Our target was a DUF4440 domain-containing protein from Streptomyces, with this sequence: MAGSRPERAGPRGSFARFSDRPGRPRSEHAMTAIGEDLNHQVLARAELAVSAFNSGDVATLDRLFAVDAISVQEDGSVLSGPERTKGRAEVLALGPVMTARVLECYVTSDTALLVVDWSIEVDTAEGGPERHSGTALDVLRRRGDDWLYVIDNPYGTQI

We started from this nanobody, numbered sequentially along its chain: QVQLVESGGALVQPGGSLRLSCAASGFTFSILAMRWYRQAPGKEREWVAAINSVFNSETYEDSVKGRFTISRDDARNTVYLQMNSLKPEDTAVYYCAAVAANSDYDNGNYETYTHWGQGTQVTVSS

Predicted complex (target, then binder):
Amino acid sequence: MAGSRPERAGPRGSFARFSDRPGRPRSEHAMTAIGEDLNHQVLARAELAVSAFNSGDVATLDRLFAVDAISVQEDGSVLSGPERTKGRAEVLALGPVMTARVLECYVTSDTALLVVDWSIEVDTAEGGPERHSGTALDVLRRRGDDWLYVIDNPYGTQI
Amino acid sequence: QVQLVESGGALVQPGGSLRLSCAASGFTFSILAMRWYRQAPGKEREWVAAINSVFNSETYEDSVKGRFTISRDDARNTVYLQMNSLKPEDTAVYYCAAVAANSDYDNGNYETYTHWGQGTQVTVSS
Repeated sequence: MAGSRPERAGPRGSFARFSDRPGRPRSEHAMTAIGEDLNHQVLARAELAVSAFNSGDVATLDRLFAVDAISVQEDGSVLSGPERTKGRAEVLALGPVMTARVLECYVTSDTALLVVDWSIEVDTAEGGPERHSGTALDVLRRRGDDWLYVIDNPYGTQI
Repeated sequence: QVQLVESGGALVQPGGSLRLSCAASGFTFSILAMRWYRQAPGKEREWVAAINSVFNSETYEDSVKGRFTISRDDARNTVYLQMNSLKPEDTAVYYCAAVAANSDYDNGNYETYTHWGQGTQVTVSS
């Protein structure tokens, strides 16, 4: 363990490497104990979202989204409100299994941007799984101790 | 009452083409996916192709890729299976299936059920 978090003892892990330079913060160096805590909170939300998705737990998944959240569709159209939640339930009704990896996580005091590499398998029985994948650009907003998705954009910059 | 009615099965020579249709009626709630299956005599039913309205995608079993095409016509509420370059091993009863909601959306949940058609016979004789 040779991370940027010297006060953590024992099994310390970090994907980030810190570089300490006077007067010029870097993403690794600019992370404080508070910033790392917020980063872990956001990452925990992403993990919970995948877990809820994979278990078909629509209620938990919906609670991770702000009431004014939008979902960007593959064709670029936008769903909101009851149509967004209905669309989500339709996806989950097919019994999909997602694997996801957070590529990048940028967090301020009240806003986060996630870049997520994801894939979904839908079992079509006997013929092998239907597969979909993409790179998501998701935005979360902090509300108290919670982080809520406000923009669900599973295809990112694709058109 | 929910119905799926297949048609278009026929006797055809090897190398020939055939188009199957599956007309859906009586569905009150969303149809999430439409699939084709086939069952040869003495064999288990096997998946052939699917069109998934949620992911706007078509998928195929490996042995039919490049030969079969699934499509839908929303105006007629009908799904098709275009079968080209038919082989004797494509001989089977072909079934249409629909994965559909069985109730209205409630508290973020659908109940779903797979509905089956009666089947249509395709025979490819050498």

Every structure and every change in binding here came from prediction, not measurement.

## Candidate 1: Ala101Leu

We began in the binder's CDR3 with Ala101Leu, at an alanine that had no lasting contact with the target. The modelled interface improved, and this became the baseline. The leucine only grazed target Glu90 and Ala93, while binder Tyr110 traded target Glu90 for Val58. The benefit may therefore have come partly from how the loop settled.

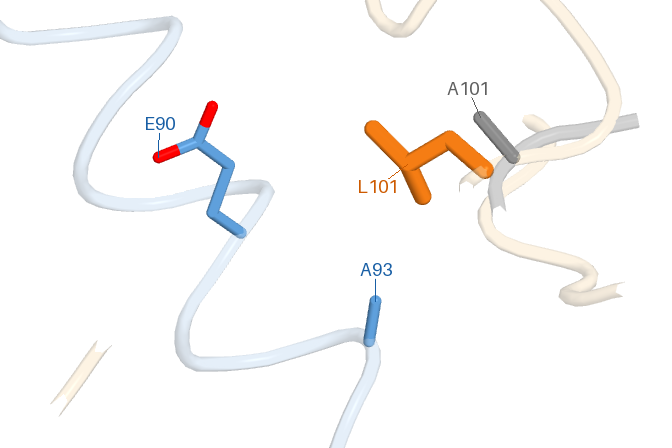
Ala101Leu is shown near target Glu90 and Ala93, with the old side chain gray, the new one orange and target residues blue. Each close-up shows one of several predicted models, with close polar atoms joined by dashes; the discussion ignores those that don't recur across predictions.

## Candidate 2: Phe55Gln

In CDR2, Phe55Gln replaced a ring that lay against target Leu94, Ile120, Val122 and His132. The modelled interface deteriorated sharply, so we kept the baseline. No reliable pose emerged. That patch was mostly hydrophobic, and a flexible, polar amide was probably a poor substitute for a broad, nonpolar ring.

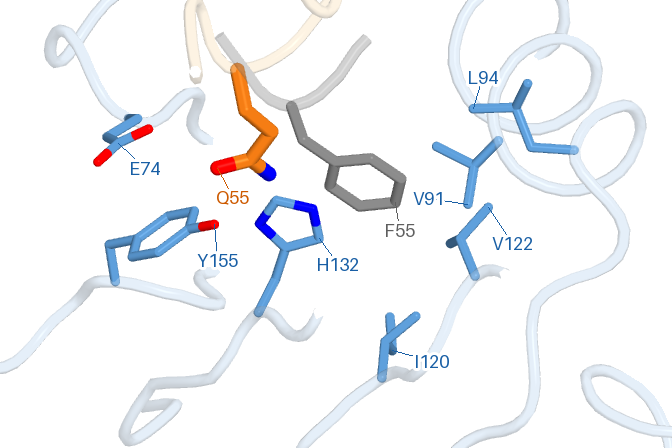
Phe55Gln is laid onto the earlier pose, among target residues including Leu94, Ile120, Val122 and His132.

## Candidate 3: Ser30Trp

Ser30Trp took us to CDR1, where the serine touched target Glu90 and hydrogen-bonded to it. Here the modelled interface deteriorated, and serine stayed. The tryptophan rested on target Lys86 instead, and leaning on a flexible lysine apparently did not repay the lost hydrogen bond.

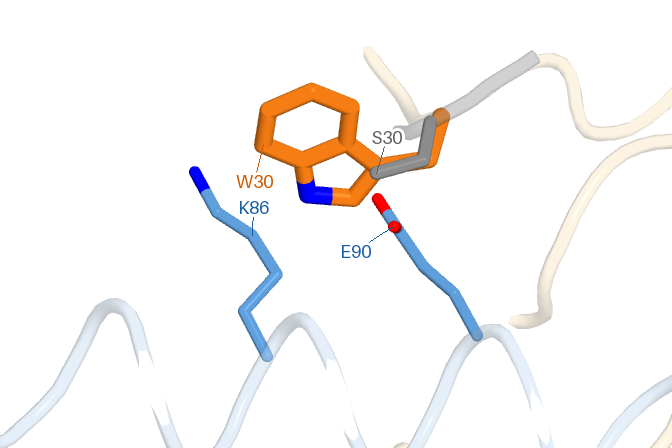
Ser30Trp is shown with target Lys86 and Glu90.

## Candidate 4: Asn52Asp

The binder's Asn52, in CDR2, sat against target Glu130 and formed a hydrogen bond with it. With Asn52Asp, the modelled interface deteriorated severely, and the mutation was dropped. The binder could no longer be placed with confidence. Aspartate has nearly the same shape as asparagine, so the likely cause was chemical: a hydrogen-bond donor had become a negative charge facing another negative charge.

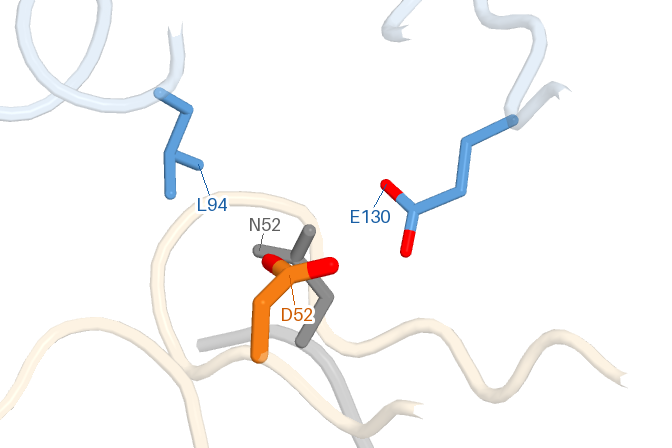
Asn52Asp appears beside target Leu94 and Glu130.

## Candidate 5: Val99Arg

Back in CDR3, Val99Arg changed a valine that made no consistent contact with the target. The modelled interface improved, and arginine joined Leu101 in the baseline. It hydrogen-bonded to the backbone of target Ala93 and lay against Leu94, while binder Tyr37 gained a hydrogen bond to the backbone of target Glu126. Arginine's length plausibly carried a donor to a carbonyl beyond valine's reach.

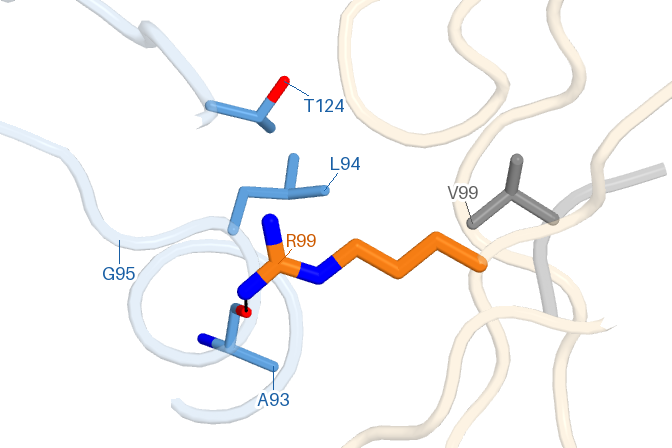
Val99Arg is shown with target Ala93, Leu94, Gly95 and Thr124.

## Candidate 6: Val54Tyr

Val54Tyr enlarged a CDR2 residue nestled against Glu90, Val91 and Leu94 on a target helix. The result was a large deterioration of the modelled interface, so valine remained. There was no trustworthy pose to inspect, but tyrosine may have been awkward to fit where a compact side chain had sat.

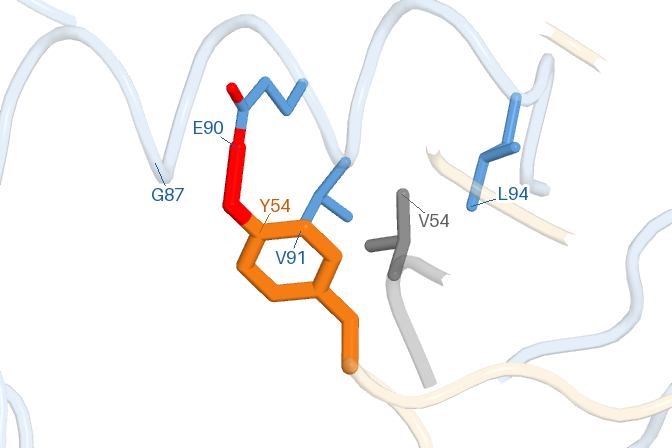
Val54Tyr appears with target Gly87, Glu90, Val91 and Leu94.

## Candidate 7: Ser57His

Further along CDR2, Ser57His replaced another hydrogen-bond partner of target Glu130. The modelled interface deteriorated greatly, and the baseline stood. The prediction gave no dependable arrangement of the two proteins. Histidine can form hydrogen bonds too, but its ring perhaps could not do so from the space that suited a small hydroxyl.

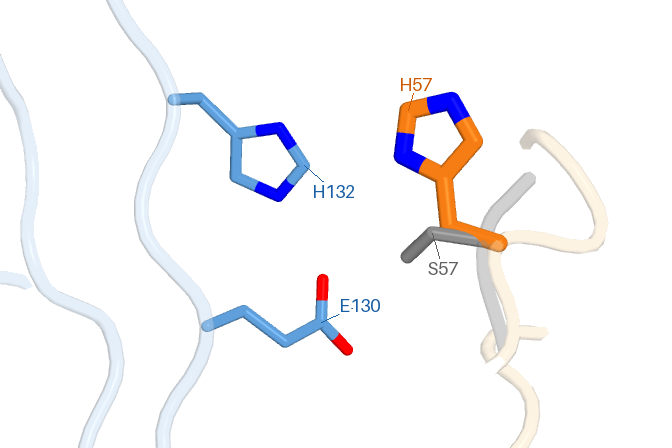
Ser57His is overlaid on the earlier pose, beside target Glu130 and His132.

## Candidate 8: Tyr110Phe

Tyr110Phe removed the hydroxyl from a CDR3 tyrosine that hydrogen-bonded to the backbone of target Gly56 and touched Val58, Leu92 and Ala93. The modelled interface was essentially unchanged, and we kept tyrosine. Phenylalanine only brushed target Ala89 and Ala93. The hydrogen bond seemed dispensable, though the contacts did not explain why the lighter packing cost so little.

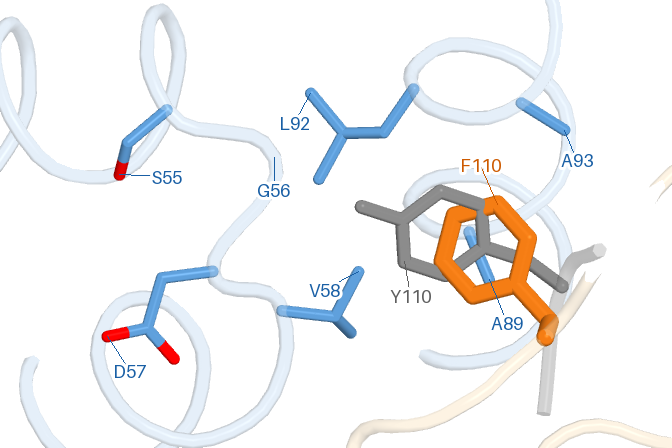
Tyr110Phe is shown among target residues including Gly56, Val58, Ala89, Leu92 and Ala93.

## Candidate 9: Phe55Asn

In this baseline, binder Phe55 touched target Val91, Leu94, Val122 and His132, and Phe55Asn put a short amide in its place. The modelled interface deteriorated steeply, leaving the baseline as it was. No convincing pose was found. Like glutamine, asparagine presumably lacked the nonpolar surface to cover this patch.

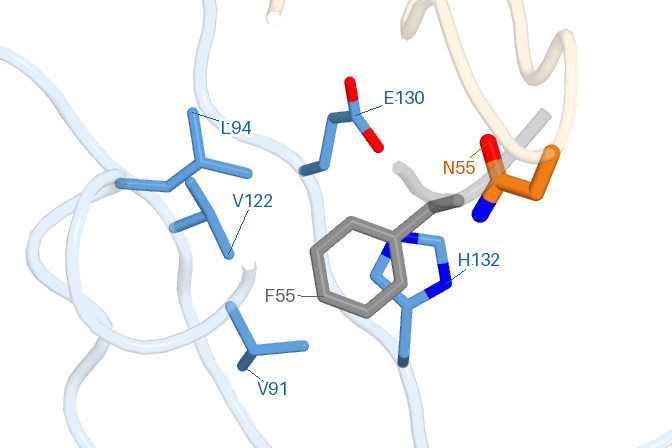
Phe55Asn is laid onto the earlier pose, with target Val91, Leu94, Val122, Glu130 and His132.

## Candidate 10: Ala33Ile/Ser53Lys

Ala33Ile/Ser53Lys changed a residue in CDR1 and another in CDR2, neither in steady contact with the target. Together they improved the modelled interface, and both entered the baseline.

Ile33 now packed against target Leu94 and Thr124, whereas Lys53 found no regular partner. Binder Arg35 gained a hydrogen bond to the backbone of target Thr124, and binder Trp47 exchanged target Gly128 for Glu126. Meanwhile, binder Tyr37 lost its hydrogen bond, and binder Thr59 left target Glu130. The isoleucine's added packing was a plausible explanation, but neither mutation was tried alone.

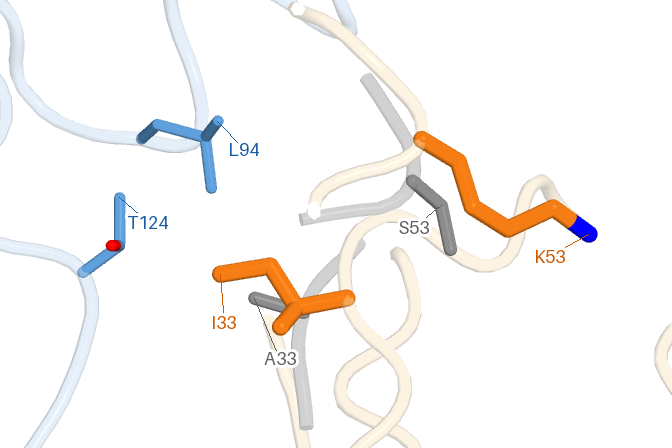
Ala33Ile/Ser53Lys is shown with target Leu94 and Thr124.

## Candidate 11: Phe55Leu/Asp106Thr

Phe55Leu/Asp106Thr altered the ring resting on target Leu94, Ile120, Val122 and His132, along with a CDR3 aspartate that skimmed target Thr85. The modelled interface deteriorated badly, and neither mutation was kept. The binder's placement became uncertain. Hydrophobicity without the ring's size and shape may have been insufficient, although Asp106Thr could also have contributed.

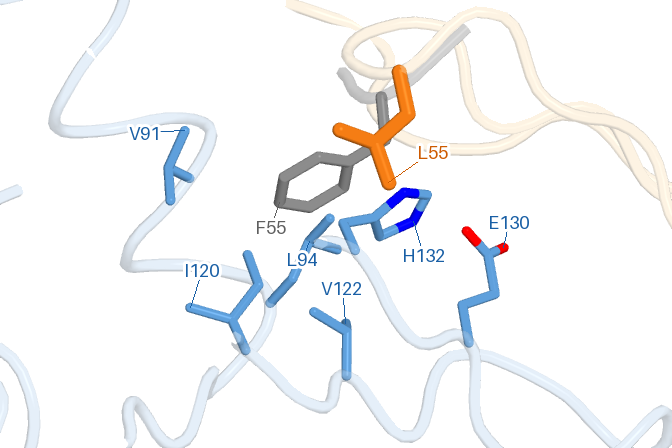
Phe55Leu is overlaid on the earlier pose, near target residues including Leu94, Ile120, Val122 and His132.

## Candidate 12: Asn52Thr

With Asn52Thr, we returned to the asparagine that both touched and hydrogen-bonded to target Glu130. The modelled interface deteriorated, so asparagine stayed. Threonine kept the bond but not the packing. Binder Val54, Tyr105 and Tyr110 lost contact with target Leu94, Lys86 and Ala89, respectively, while binder Leu32 and Leu101 settled on target Ala93. The shorter, branched side chain may have preserved its bond at the expense of the surrounding fit.

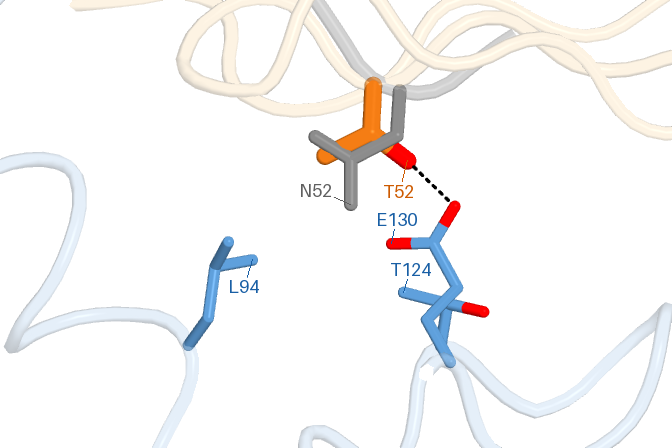
Asn52Thr appears with target Leu94, Thr124 and Glu130.

## Candidate 13: Asn52His

Asn52His offered target Glu130 a ring in place of that same amide. This time the modelled interface deteriorated sharply, and the baseline held. Yet histidine kept both the hydrogen bond and the packing. Binder Lys53 even gained a salt bridge to target Glu90, and binder Thr112 reached target Ala93, though binder Ile33 lost target Thr124. The ring may have crowded its neighbours, but the contacts did not account for so large a setback.

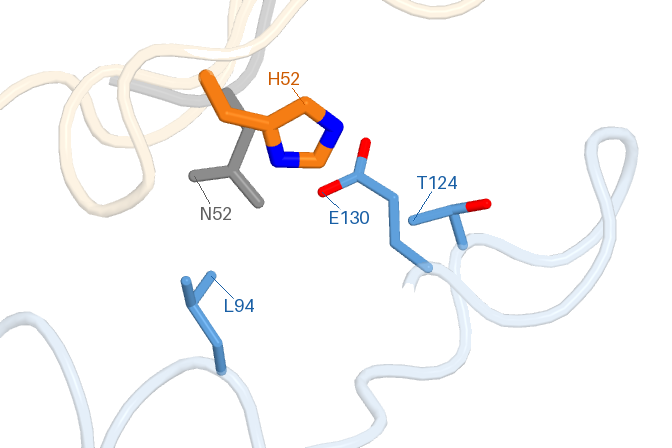
Asn52His is shown beside target Leu94, Thr124 and Glu130.

## Candidate 14: Val54Tyr

Val54Tyr came up again on the newer baseline, where valine still met target Glu90, Val91 and Leu94. The modelled interface deteriorated, though less drastically than before, and we retained valine. Tyrosine touched the same residues, but binder Asn52 lost its packing against target Glu130, and binder Phe55 lost target Ile120. The extra bulk probably disturbed the rest of CDR2.

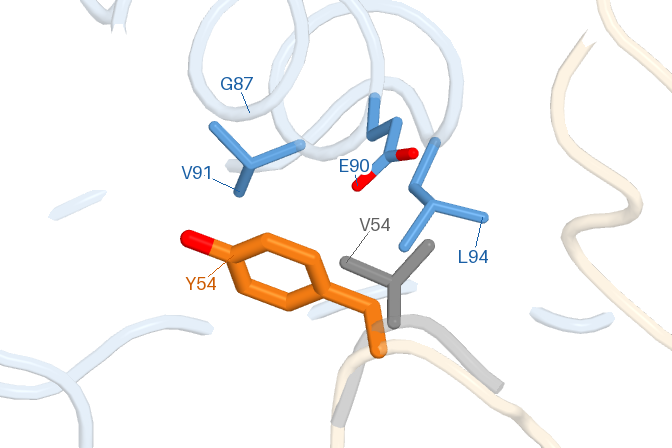
Val54Tyr is drawn with target Gly87, Glu90, Val91 and Leu94.

## Candidate 15: Phe55His

Phe55His put a smaller, polar aromatic ring where phenylalanine had covered target Leu94, Ile120, Val122 and His132. A severe deterioration of the modelled interface followed, and the candidate was set aside. The binder adopted a different pose, with histidine against target Gly95. Aromatic character alone was apparently not enough for the hydrophobic patch.

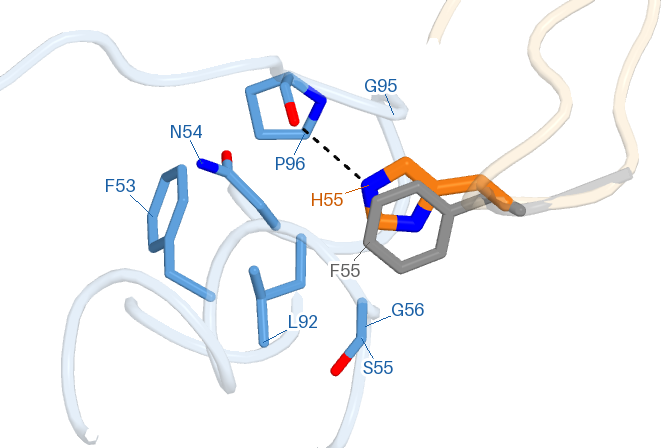
Phe55His is shown with the old binder laid onto the new pose, near target residues including Leu92, Gly95 and Pro96.

## Candidate 16: Phe55Gln/Tyr110Phe

Next came Phe55Gln/Tyr110Phe. Binder Phe55 occupied that same patch, and binder Tyr110 lay across target Val58, Ala89, Leu92 and Ala93. The modelled interface deteriorated greatly, and we kept the baseline. No pose was reliable. The single mutations on earlier baselines pointed to Phe55Gln as the likely cause, since Tyr110Phe had made little difference.

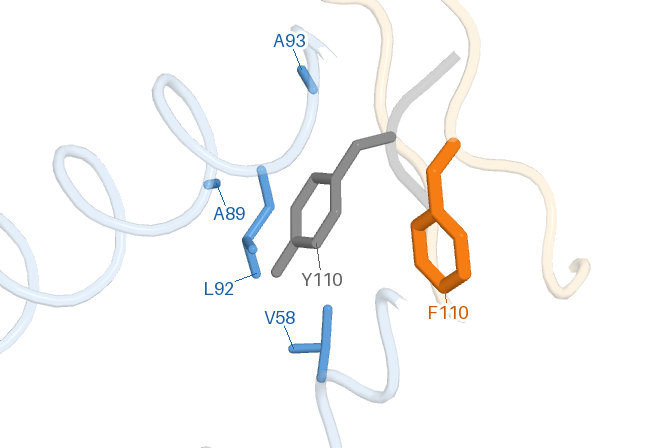
Tyr110Phe is laid onto the earlier pose, with target Val58, Ala89, Leu92 and Ala93.

## Candidate 17: Tyr105Asn

Tyr105Asn shortened a CDR3 side chain that leaned on target Lys86 and Ala89. The modelled interface stayed about the same, and the mutation was not carried forward. Asparagine made no persistent contact, suggesting that the tyrosine's packing on this part of the helix had contributed little.

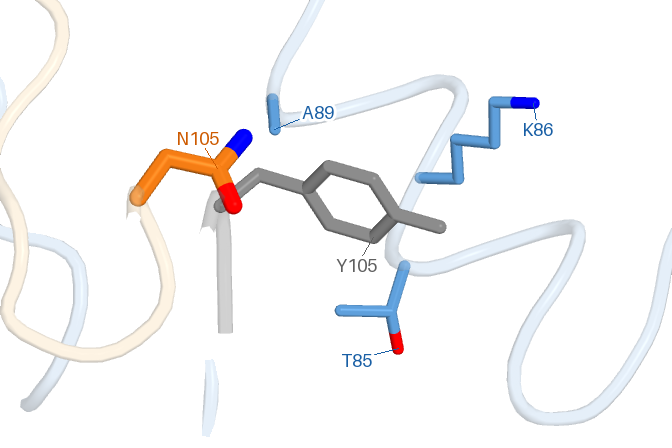
Tyr105Asn appears with target Thr85, Lys86 and Ala89.

## Candidate 18: Val54Arg/Tyr110Ile

Val54Arg/Tyr110Ile replaced the valine on target Glu90, Val91 and Leu94, and the tyrosine on target Val58, Ala89, Leu92 and Ala93. The modelled interface deteriorated steeply, and both mutations were discarded. The binder had no well-defined placement. A long, charged arginine may have fitted poorly, or isoleucine may have failed to replace the ring; we could not separate the two.

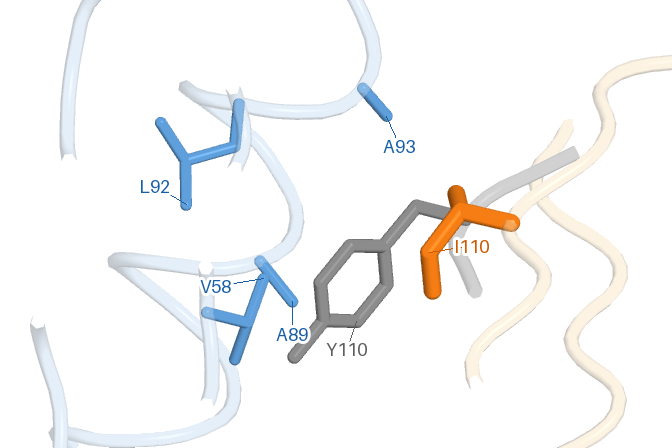
Tyr110Ile is overlaid on the earlier pose, beside target Val58, Ala89, Leu92 and Ala93.

## The design and its lessons

The best design was candidate 10, carrying Ala33Ile/Ser53Lys/Val99Arg/Ala101Leu. Its modelled interface had improved greatly over the start, though it was predicted with only moderate confidence.

Its sequence was: QVQLVESGGALVQPGGSLRLSCAASGFTFSILIMRWYRQAPGKEREWVAAINKVFNSETYEDSVKGRFTISRDDARNTVYLQMNSLKPEDTAVYYCAARALNSDYDNGNYETYTHWGQGTQVTVSS

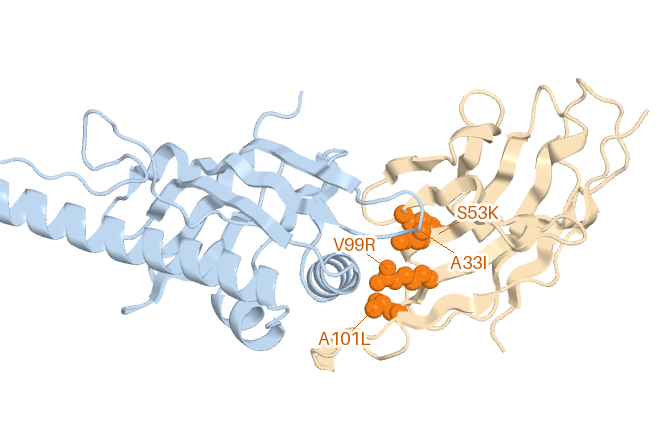
The whole final complex is shown with the target pale blue, the binder pale orange and the side chains that differ from the start as orange spheres.

So what did this target want from a binder? Above all, the predictions favored a closely fitting CDR2. Binder position 55 did best with a large, nonpolar ring against target Leu94, Ile120, Val122 and His132, and position 54 with a compact valine against the helix. Target Glu130 was best served by small, neutral hydrogen-bond donors, specifically binder Asn52 and Ser57. Binder Ser30 played a similar part for target Glu90.

Around that core, the predictions favored larger side chains at binder positions that had not been in steady contact: a long donor at 99 to reach the backbone of target Ala93, leucine at 101, and isoleucine at 33, tested only alongside Lys53. Binder position 105 tolerated losing its ring, and 110 its hydroxyl.

The changes they disfavored were polar residues at binder position 55, extra bulk at 30, 54 or 57, and a negative charge or a different shape at 52, even when the hydrogen bond to the target survived.